Designing a Minibinder Against a Bacterial UspA Domain

The target here is a UspA domain-containing protein from bacteria, a member of the universal stress protein family. The binder is a small protein of helices and strands that covers a mixed surface: part greasy helix, part exposed strand edge, with charged residues scattered around the rim.

Target sequence: MKILVGYDGSKVAEEAVKLAQKHGHAFKAEIYILTSLMQSPTLKKEDIDKAESKLEKLRTAFKIDDIPCETQASVNFQSPGEHLVYYAKDNNIDEIIIGVRRRSKVGKMVFGSTAQYVILEAPCPVLAVK

Starting binder: MRRRRRRRESEDDEELLEELEEEVEQMKERFKKRKNTRIIIVSKNELEKILSDPEKYKEFWKEIYEFQKKNGGGEGEKVTVLIILLL

Folding the sequences together gives this model.
Amino acid sequence: MKILVGYDGSKVAEEAVKLAQKHGHAFKAEIYILTSLMQSPTLKKEDIDKAESKLEKLRTAFKIDDIPCETQASVNFQSPGEHLVYYAKDNNIDEIIIGVRRRSKVGKMVFGSTAQYVILEAPCPVLAVK
Amino acid sequence: MRRRRRRRESEDDEELLEELEEEVEQMKERFKKRKNTRIIIVSKNELEKILSDPEKYKEFWKEIYEFQKKNGGGEGEKVTVLIILLL
């Protein structure tokens, strides 16, 4: 079973990683953790290095738990949502886990743009962790 | 759809489900998508039971995949199951 986690370093993304870790413990799932950085004039090397460092810590934690884990930090012109969906198709991902935030102060909507795209376009079930 | 909402078995879950369905409908209109979406709400306690028991986990996902097959329609039609985990 292949599980893709969208990871942006946020608190809700950390909850998504914890959920993936529980799946690995329970079911010997293969875990794929993807950080998507959109190419832009404001993107700095330090941002890429931070993402890679965070992903390496996660990979190490999964390795200690004896859970297969691959991590990837990518810079591309696609949005994070597009990248997640294409990755899921290319790698035959069975489940996507993403973190979502509630933004109820202005209305009913709680999904950001990445979550919206993944929910609408994913080739597999989507677990949205709050 | 109506049975699914009642099977969630609480007024809070029903209100949340209605809110989420409305939001997803607005998303479909905004992105001009006609994709079928099924929403399932799972409480923290239900999730912990599912994840702590490999047989419950297999049964949970088997039901989801079977649902996608039965409700995916013909070729080229996709059904996304959205699972909301309340932690």

On the target, one side of the site is a helix offering L19, K22, H23, A26 and F27. Next to it runs the strand from V126 to K130, whose backbone can pair with a strand of the binder. Beyond that lie a second helix with Q116, I119, L120 and E121, a loop with K108, M109 and F111, and a proline-bearing turn at C124 and P125. The binder meets these with helix 1, helix 3 and its last strand, while helix 2 makes a smaller contribution.

Structures and outcomes alike come from a computer model, so the effects described below are likely but have not been tested in the laboratory. Each design starts from the template, meaning the best design so far, and replaces it only if it is predicted to bind better.

1. The first design made two swaps, P to E at position 54 and L to N at position 87. Toward the target, it is predicted to be neither stronger nor weaker, so the template stayed. In the template, P54 on helix 3 only grazed the target's F27, and L87 in the tail only grazed K130. Neither replacement held a steady contact. The pairing of the binder's last strand also shifted, with V81 and I83 losing backbone bonds and L82 gaining one to V126. Both original side chains had little contact to lose, which may be why the result was flat.

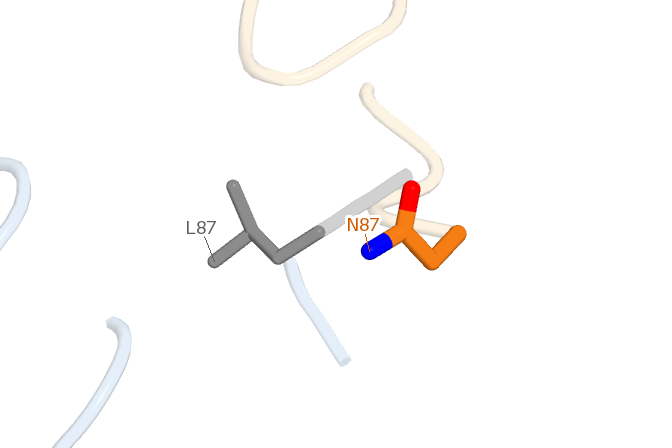
L to N at position 87, with the old side chain in gray and the new one in orange; target residues are blue in these close-ups, but none lies close enough to be drawn here. In every panel, a dashed line is a polar contact in that particular model; the discussion ignores those that don't recur across predictions.

2. Our model estimated that K to W at position 28 and K to R at position 33, taken together, diminished binding. The template was kept. W28, on helix 1, merely brushed the target's L120, as the lysine had. K33 sits in the loop after helix 1, where it formed a salt bridge with E121; R33 lost it despite carrying the same charge. W61 also let go of P125. The missing charge pair is a plausible cause, though the two swaps were not separated.

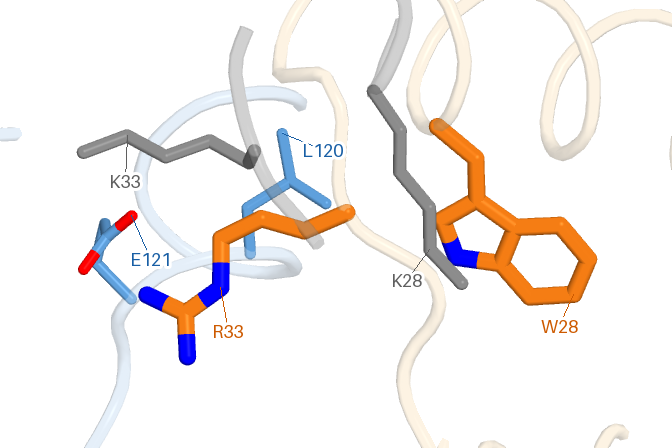
K to R at position 33 and K to W at position 28, shown with the target's L120 and E121.

3. With F to K at position 31, W to F at position 61 and I to V at position 83, predicted binding comes out stronger than for the template, and this design became the new template. K31 on helix 1 kept its packing on L120 but gave up Q116. V83, in the last strand, kept every contact of the isoleucine. On helix 3, W61 had lain against E95 and P125, whereas F61 packed on H23, F27 and L127. Nearby, Y57 gained L19 and K22. The smaller ring may fit this greasy patch better, but the credit belongs to the group.

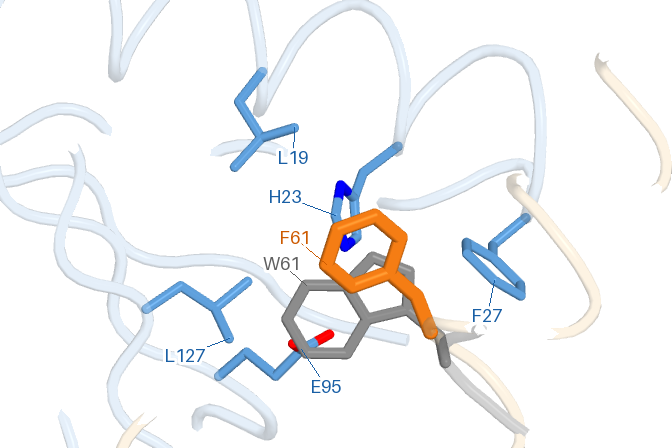
W to F at position 61, shown with the target's L19, H23, F27, E95 and L127.

4. The next design carried L to R at position 47, Q to F at position 68 and L to N at position 87. Toward the target, it is predicted to be about as strong as the template, which stayed in place. L47 on helix 2 had no steady contact; R47 formed a salt bridge with E15 and a hydrogen bond to the backbone of K130. F68, near the end of helix 3, added P123 to the contacts with C124 and P125 that glutamine already made. N87, however, lost E15, V129 and the backbone pairing with K130. The gains and losses may simply have offset each other.

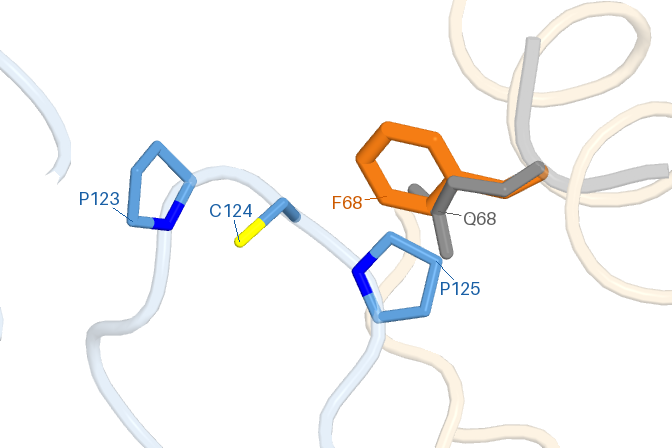
Q to F at position 68, shown with the target's P123, C124 and P125.

5. Our model estimated that K to V at position 33, F to A at position 61 and K to R at position 62 together diminished binding, so the template did not change. V33 could not keep the salt bridge with E121. A61 reached nothing, where F61 had packed on H23, F27 and L127, and neighboring Y57 lost its contacts with L19 and K22. Position 62 had only grazed F27 before, and R62 did not touch the target steadily. Losing both a charge and an aromatic ring is a reasonable explanation, without showing which mattered more.

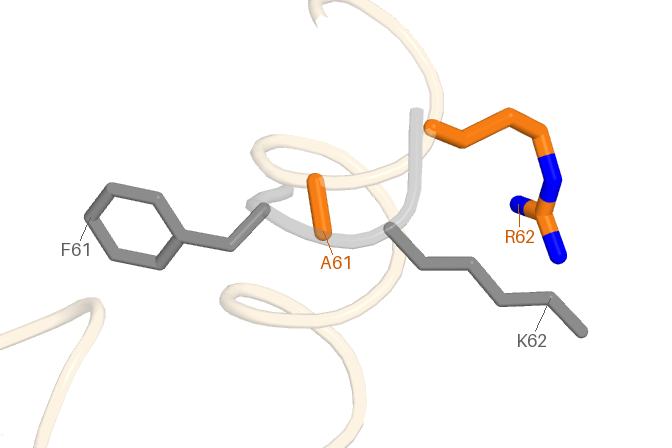
F to A at position 61 and K to R at position 62, with no target residue close enough to be drawn.

6. With L to F at position 51, Y to E at position 65 and V to A at position 81, predicted binding comes out far weaker than for the template, which was retained. In the template, L51 on helix 2 packed on K22, Y65 on helix 3 touched M1 and hydrogen-bonded to D94, and V81 paired backbone to backbone with V126. The model could not place this variant reliably, so its new contacts cannot be read. One possible factor is E65, which would bring a negative charge toward the negative D94.

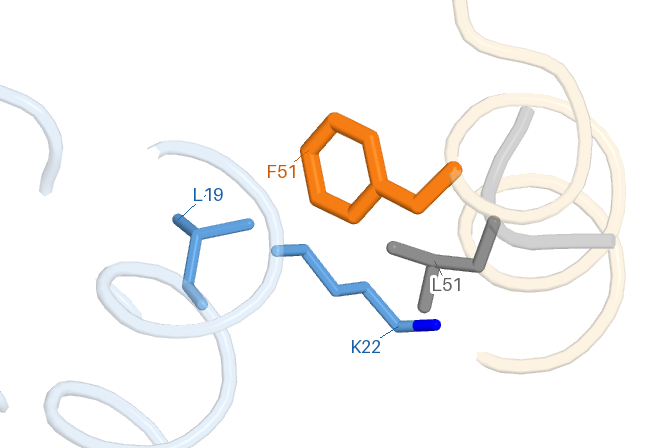
L to F at position 51, shown with the target's L19 and K22.

7. The seventh design swapped E to D at position 19 and E to Q at position 23, both on helix 1. Toward the target, it is predicted to be neither stronger nor weaker, and the template carried on unchanged. E19 had skimmed G107 and M109, while D19 packed on K108. E23 had packed on F111; Q23 instead made a hydrogen bond to the backbone of M109. I84 picked up contacts with M109 and F111. Position 23 exchanged one modest contact for another, which fits the flat result.

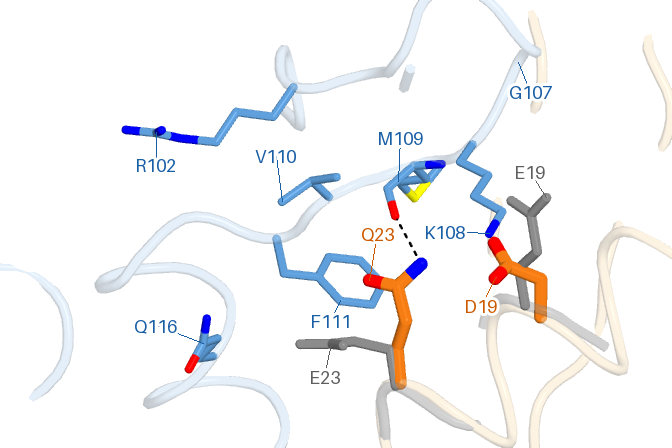
E to Q at position 23 and E to D at position 19, shown with target residues including K108, M109, F111 and Q116.

8. Our model estimated that T to V at position 37, K to S at position 62 and L to N at position 87 together boosted binding, and the design became the new template. T37, on the binder's first strand, had touched nothing steadily; V37 packed on I119. S62 still only grazed F27. N87 gave up V129 and its backbone pairing with K130 but hydrogen-bonded to E15. I84 also gained F111, and L85 gained L19. A nonpolar side chain facing I119 makes chemical sense, though the three swaps were not tested apart.

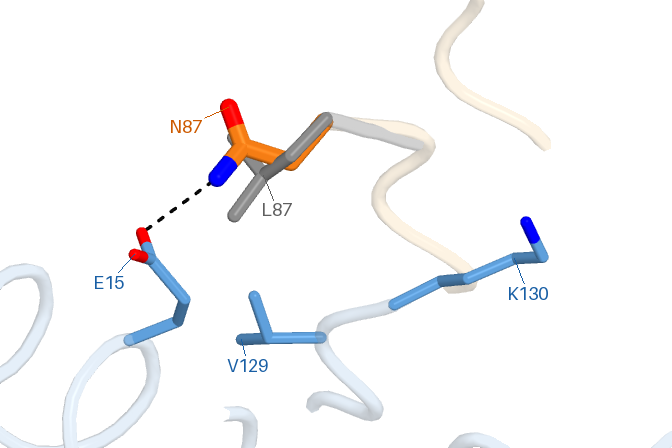
L to N at position 87, shown with the target's E15, V129 and K130.

9. With E to L at position 23 and Q to M at position 68, predicted binding comes out far weaker than for the template, which therefore stayed. L23 still packed on F111, and M68 kept P125 while adding C124. Elsewhere, Y57 lost K22, A26 and a hydrogen bond to the backbone of H23, but M27, K35 and Y65 each gained a contact. These changes do not account for so large a predicted drop.

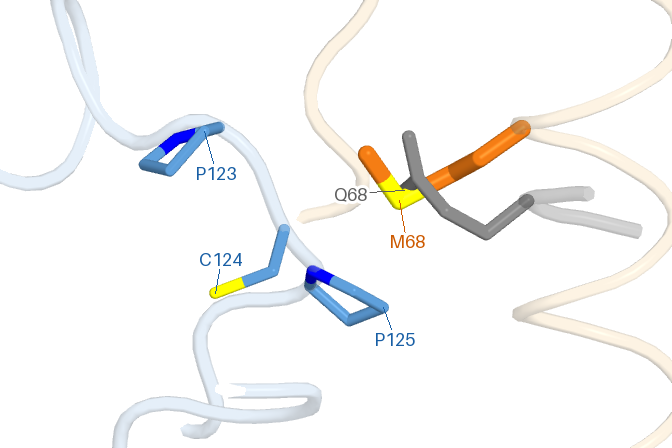
Q to M at position 68, shown with the target's P123, C124 and P125.

10. The tenth design combined E to A at position 23, V to A at position 37 and L to W at position 85. Toward the target, it is predicted to be much the weaker binder, and the template held. A23 lost F111 and A37 lost I119. In the last strand, L85 had packed on L19 and V129 and paired with the backbone of A128 and K130, whereas W85 only brushed K130. Tryptophan is probably too bulky for this spot, although the two alanines also removed contacts.

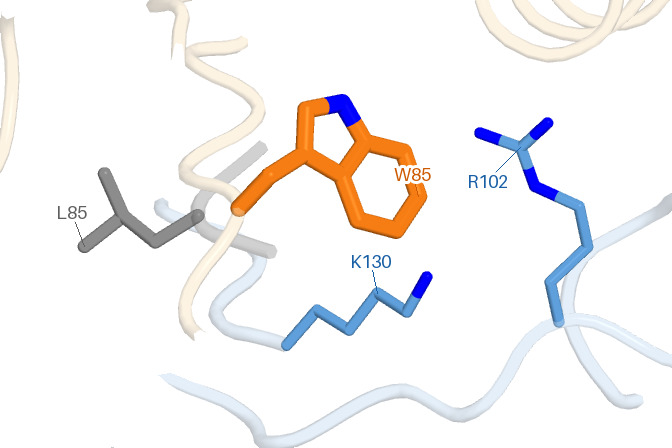
L to W at position 85, shown with the target's R102 and K130.

11. Our model estimated that L to Y at position 20 and Q to L at position 68 together greatly diminished binding, leaving the template as it was. Y20, on helix 1, packed on M109 and F111 just as leucine had, and L68 still packed on P125. The losses came elsewhere: I84 from F111, L85 from V129, and N87 from E15. Since both swapped positions kept their partners, the contacts leave most of this result unexplained.

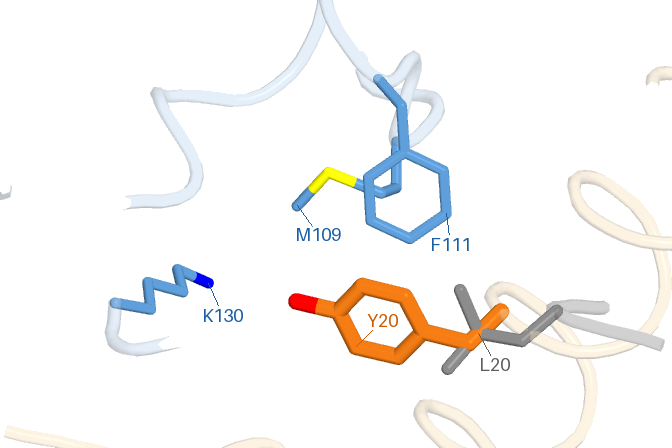
L to Y at position 20, shown with the target's M109, F111 and K130.

12. With P to E at position 54 and Y to F at position 57, both on helix 3, predicted binding comes out stronger than for the template, and the design took its place. Y57 had packed on L19, K22, H23, A26 and F27 while also hydrogen-bonding to H23 and to the backbone of L19 and H23. F57 kept all of the packing and none of the hydrogen bonds. E54 now packed on A26, as did K58, and L85 gained L127. The ring's greasy contacts may matter more here than its hydroxyl, but E54 arrived at the same time.

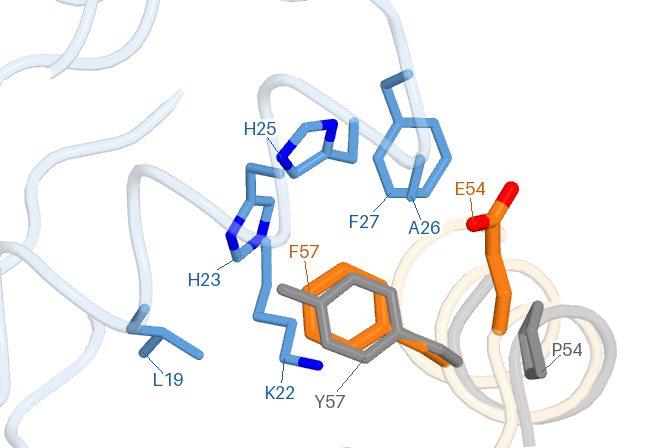
Y to F at position 57 and P to E at position 54, shown with the target's L19, K22, H23, H25, A26 and F27.

13. The next design had L to A at position 16, E to Y at position 23 and L to F at position 51. Toward the target, it is predicted to be far weaker than the template, which remained. F51 kept its backbone hydrogen bond to K22 and even added L19. Position 16 made only glancing contacts before and after. Y23 moved from F111 to Q116, while M27 lost Q116 and I119 and R30 lost its hydrogen bond to Q116. The larger tyrosine may have crowded its neighbors on helix 1.

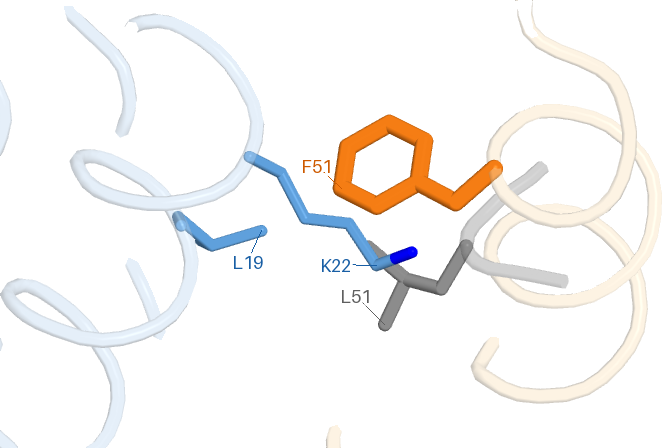
L to F at position 51, shown with the target's L19 and K22.

14. Our model estimated that E to D at position 19, L to R at position 47 and Q to F at position 68 together diminished binding, so the template was not replaced. R47 again paired with E15 and reached the backbone of K130, and F68 added C124 to P125. But D19 kept only packing on K108, where E19 had also formed a salt bridge, and K35 lost contacts with I119 and L120. The shorter aspartate may hold K108 less well, though the swaps were not isolated.

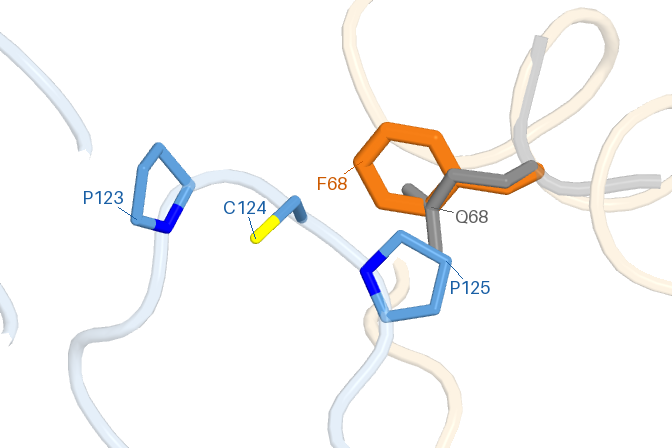
Q to F at position 68, shown with the target's P123, C124 and P125.

15. With K to I at position 31, K to E at position 58 and V to L at position 83, predicted binding comes out far weaker than for the template, which was kept. I31 still packed on L120, and L83 retained all of valine's contacts. E58, however, lost the packing on A26 and F27 that K58 had supplied from helix 3. K35, L51 and E54 each lost a contact as well. The shorter, oppositely charged side chain at 58 may be part of the cause.

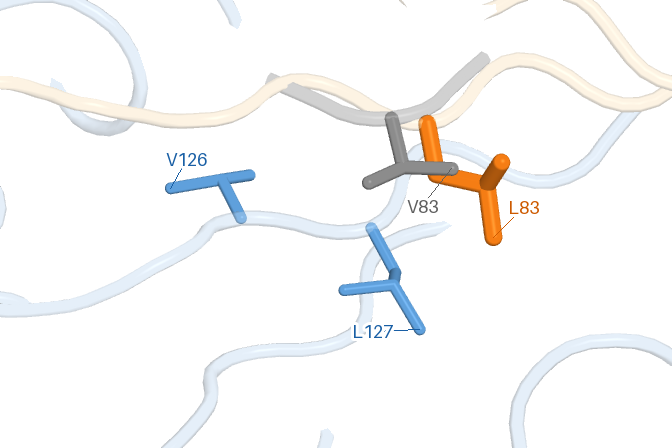
V to L at position 83, shown with the target's V126 and L127.

16. The following design swapped L to Q at position 16 and K to Y at position 35. Toward the target, it is predicted to be much weaker, and the template stood. K35, in the loop before the first strand, had hydrogen-bonded to the backbone of I119, L120 and A122. Y35 replaced these with one hydrogen bond to E121, and V37 lost I119. Position 16 only grazed the target either way. Tyrosine seems a poor substitute for lysine's long, charged side chain here.

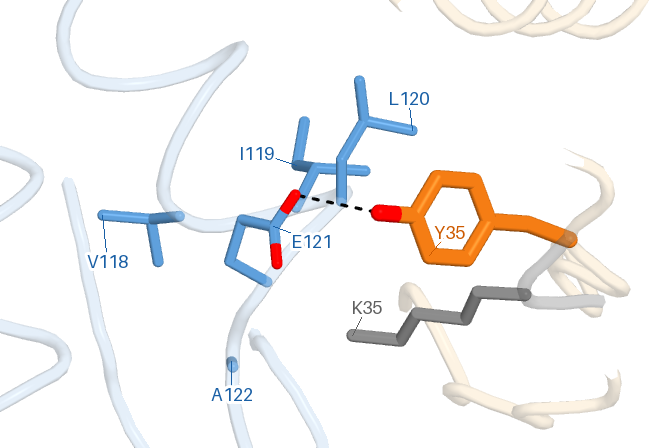
K to Y at position 35, shown with the target's V118, I119, L120, E121 and A122.

17. Our model estimated that K to I at position 31 and L to M at position 85 together greatly diminished binding, and the template was unchanged. I31 packed on L120 as lysine had. M85 kept L19, V129 and its backbone pairing, losing only L127, while K35 lost a hydrogen bond to the backbone of I119. Such small changes do not explain a drop of this size.

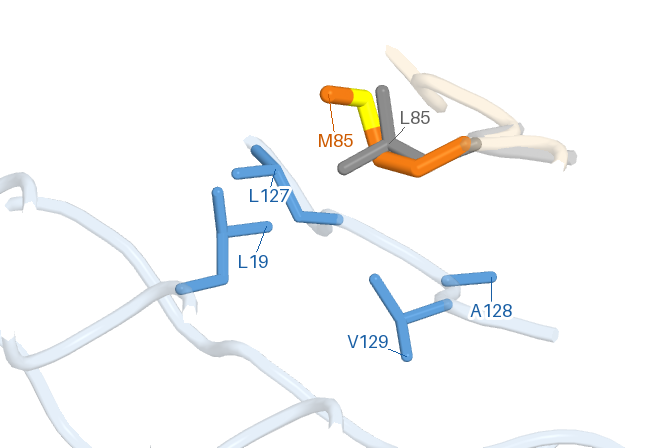
L to M at position 85, shown with the target's L19, L127, A128 and V129.

18. With E to K at position 66 and I to V at position 84, predicted binding comes out about equal to the template's, so the template stayed. Position 66, on helix 3, had no steady contact with either residue. In the last strand, I84 had packed on F111 and V84 packed on M109 instead. One nonpolar contact replaced another, which is consistent with the flat outcome.

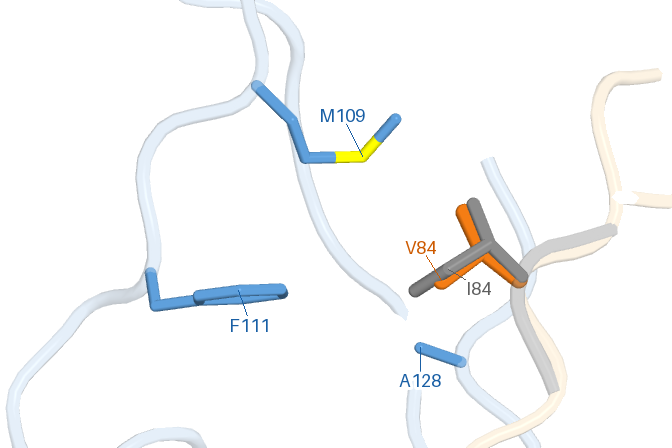
I to V at position 84, shown with the target's M109, F111 and A128.

19. The last design brought K to M at position 28, K to N at position 33 and Q to L at position 68. Toward the target, it is predicted to be the weaker binder, and the template was not replaced. M28 gained firm packing on L120, and L68 held P125. N33 hydrogen-bonded to the backbone of L120 but lost the salt bridge with E121. V37, I64 and L85 each dropped a contact too. A neutral asparagine cannot replace lysine's charge, which may have contributed.

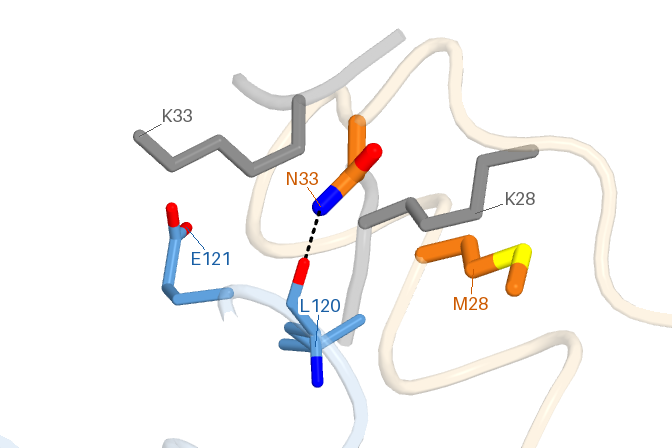
K to N at position 33 and K to M at position 28, shown with the target's L120 and E121.

The best design overall is therefore the one from the twelfth round. It differs from the start by F31K, T37V, P54E, Y57F, W61F, K62S, I83V and L87N, and its predicted binding is far stronger than the starting design's.

Final binder: MRRRRRRRESEDDEELLEELEEEVEQMKERKKKRKNVRIIIVSKNELEKILSDEEKFKEFFSEIYEFQKKNGGGEGEKVTVLVILLN

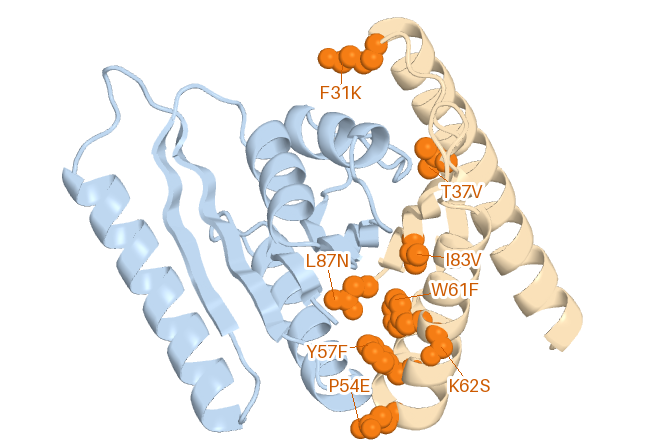
The whole final complex, with the target in pale blue, the binder in pale orange, and the side chains that differ from the start as orange spheres.

What does this target want from a binder? The predictions favor an aromatic, greasy patch on helix 3, with F57 and F61 against the target's L19, H23, F27 and L127. Cutting 61 back to alanine came with a predicted loss, and K58 beside them is best left as lysine.

They also favor lysines in the loop after helix 1. At 33, arginine, valine and asparagine all lost the salt bridge with E121, and every design carrying them was predicted weaker. K35 reaches the backbone around L120, and tyrosine there came with a large predicted loss.

The last strand wants compact nonpolar side chains that preserve its backbone pairing with V126, A128 and K130. Valine serves at 83, valine or isoleucine at 84, and leucine at 85, where tryptophan and methionine both appeared in much weaker designs. On the first strand, V37 suits I119.

On helix 1, position 23 tolerated glutamine, but leucine, alanine and tyrosine all appeared in designs predicted to be far weaker. Keeping E19 is the safer choice near K108, since aspartate was neutral once and part of a weaker design once.

Finally, an added contact is no guarantee of a gain. R47 reached E15 twice without a predicted improvement, and larger greasy side chains at 68 never helped. Because nearly every swap was tested in company, these are leanings to test one at a time, not settled rules.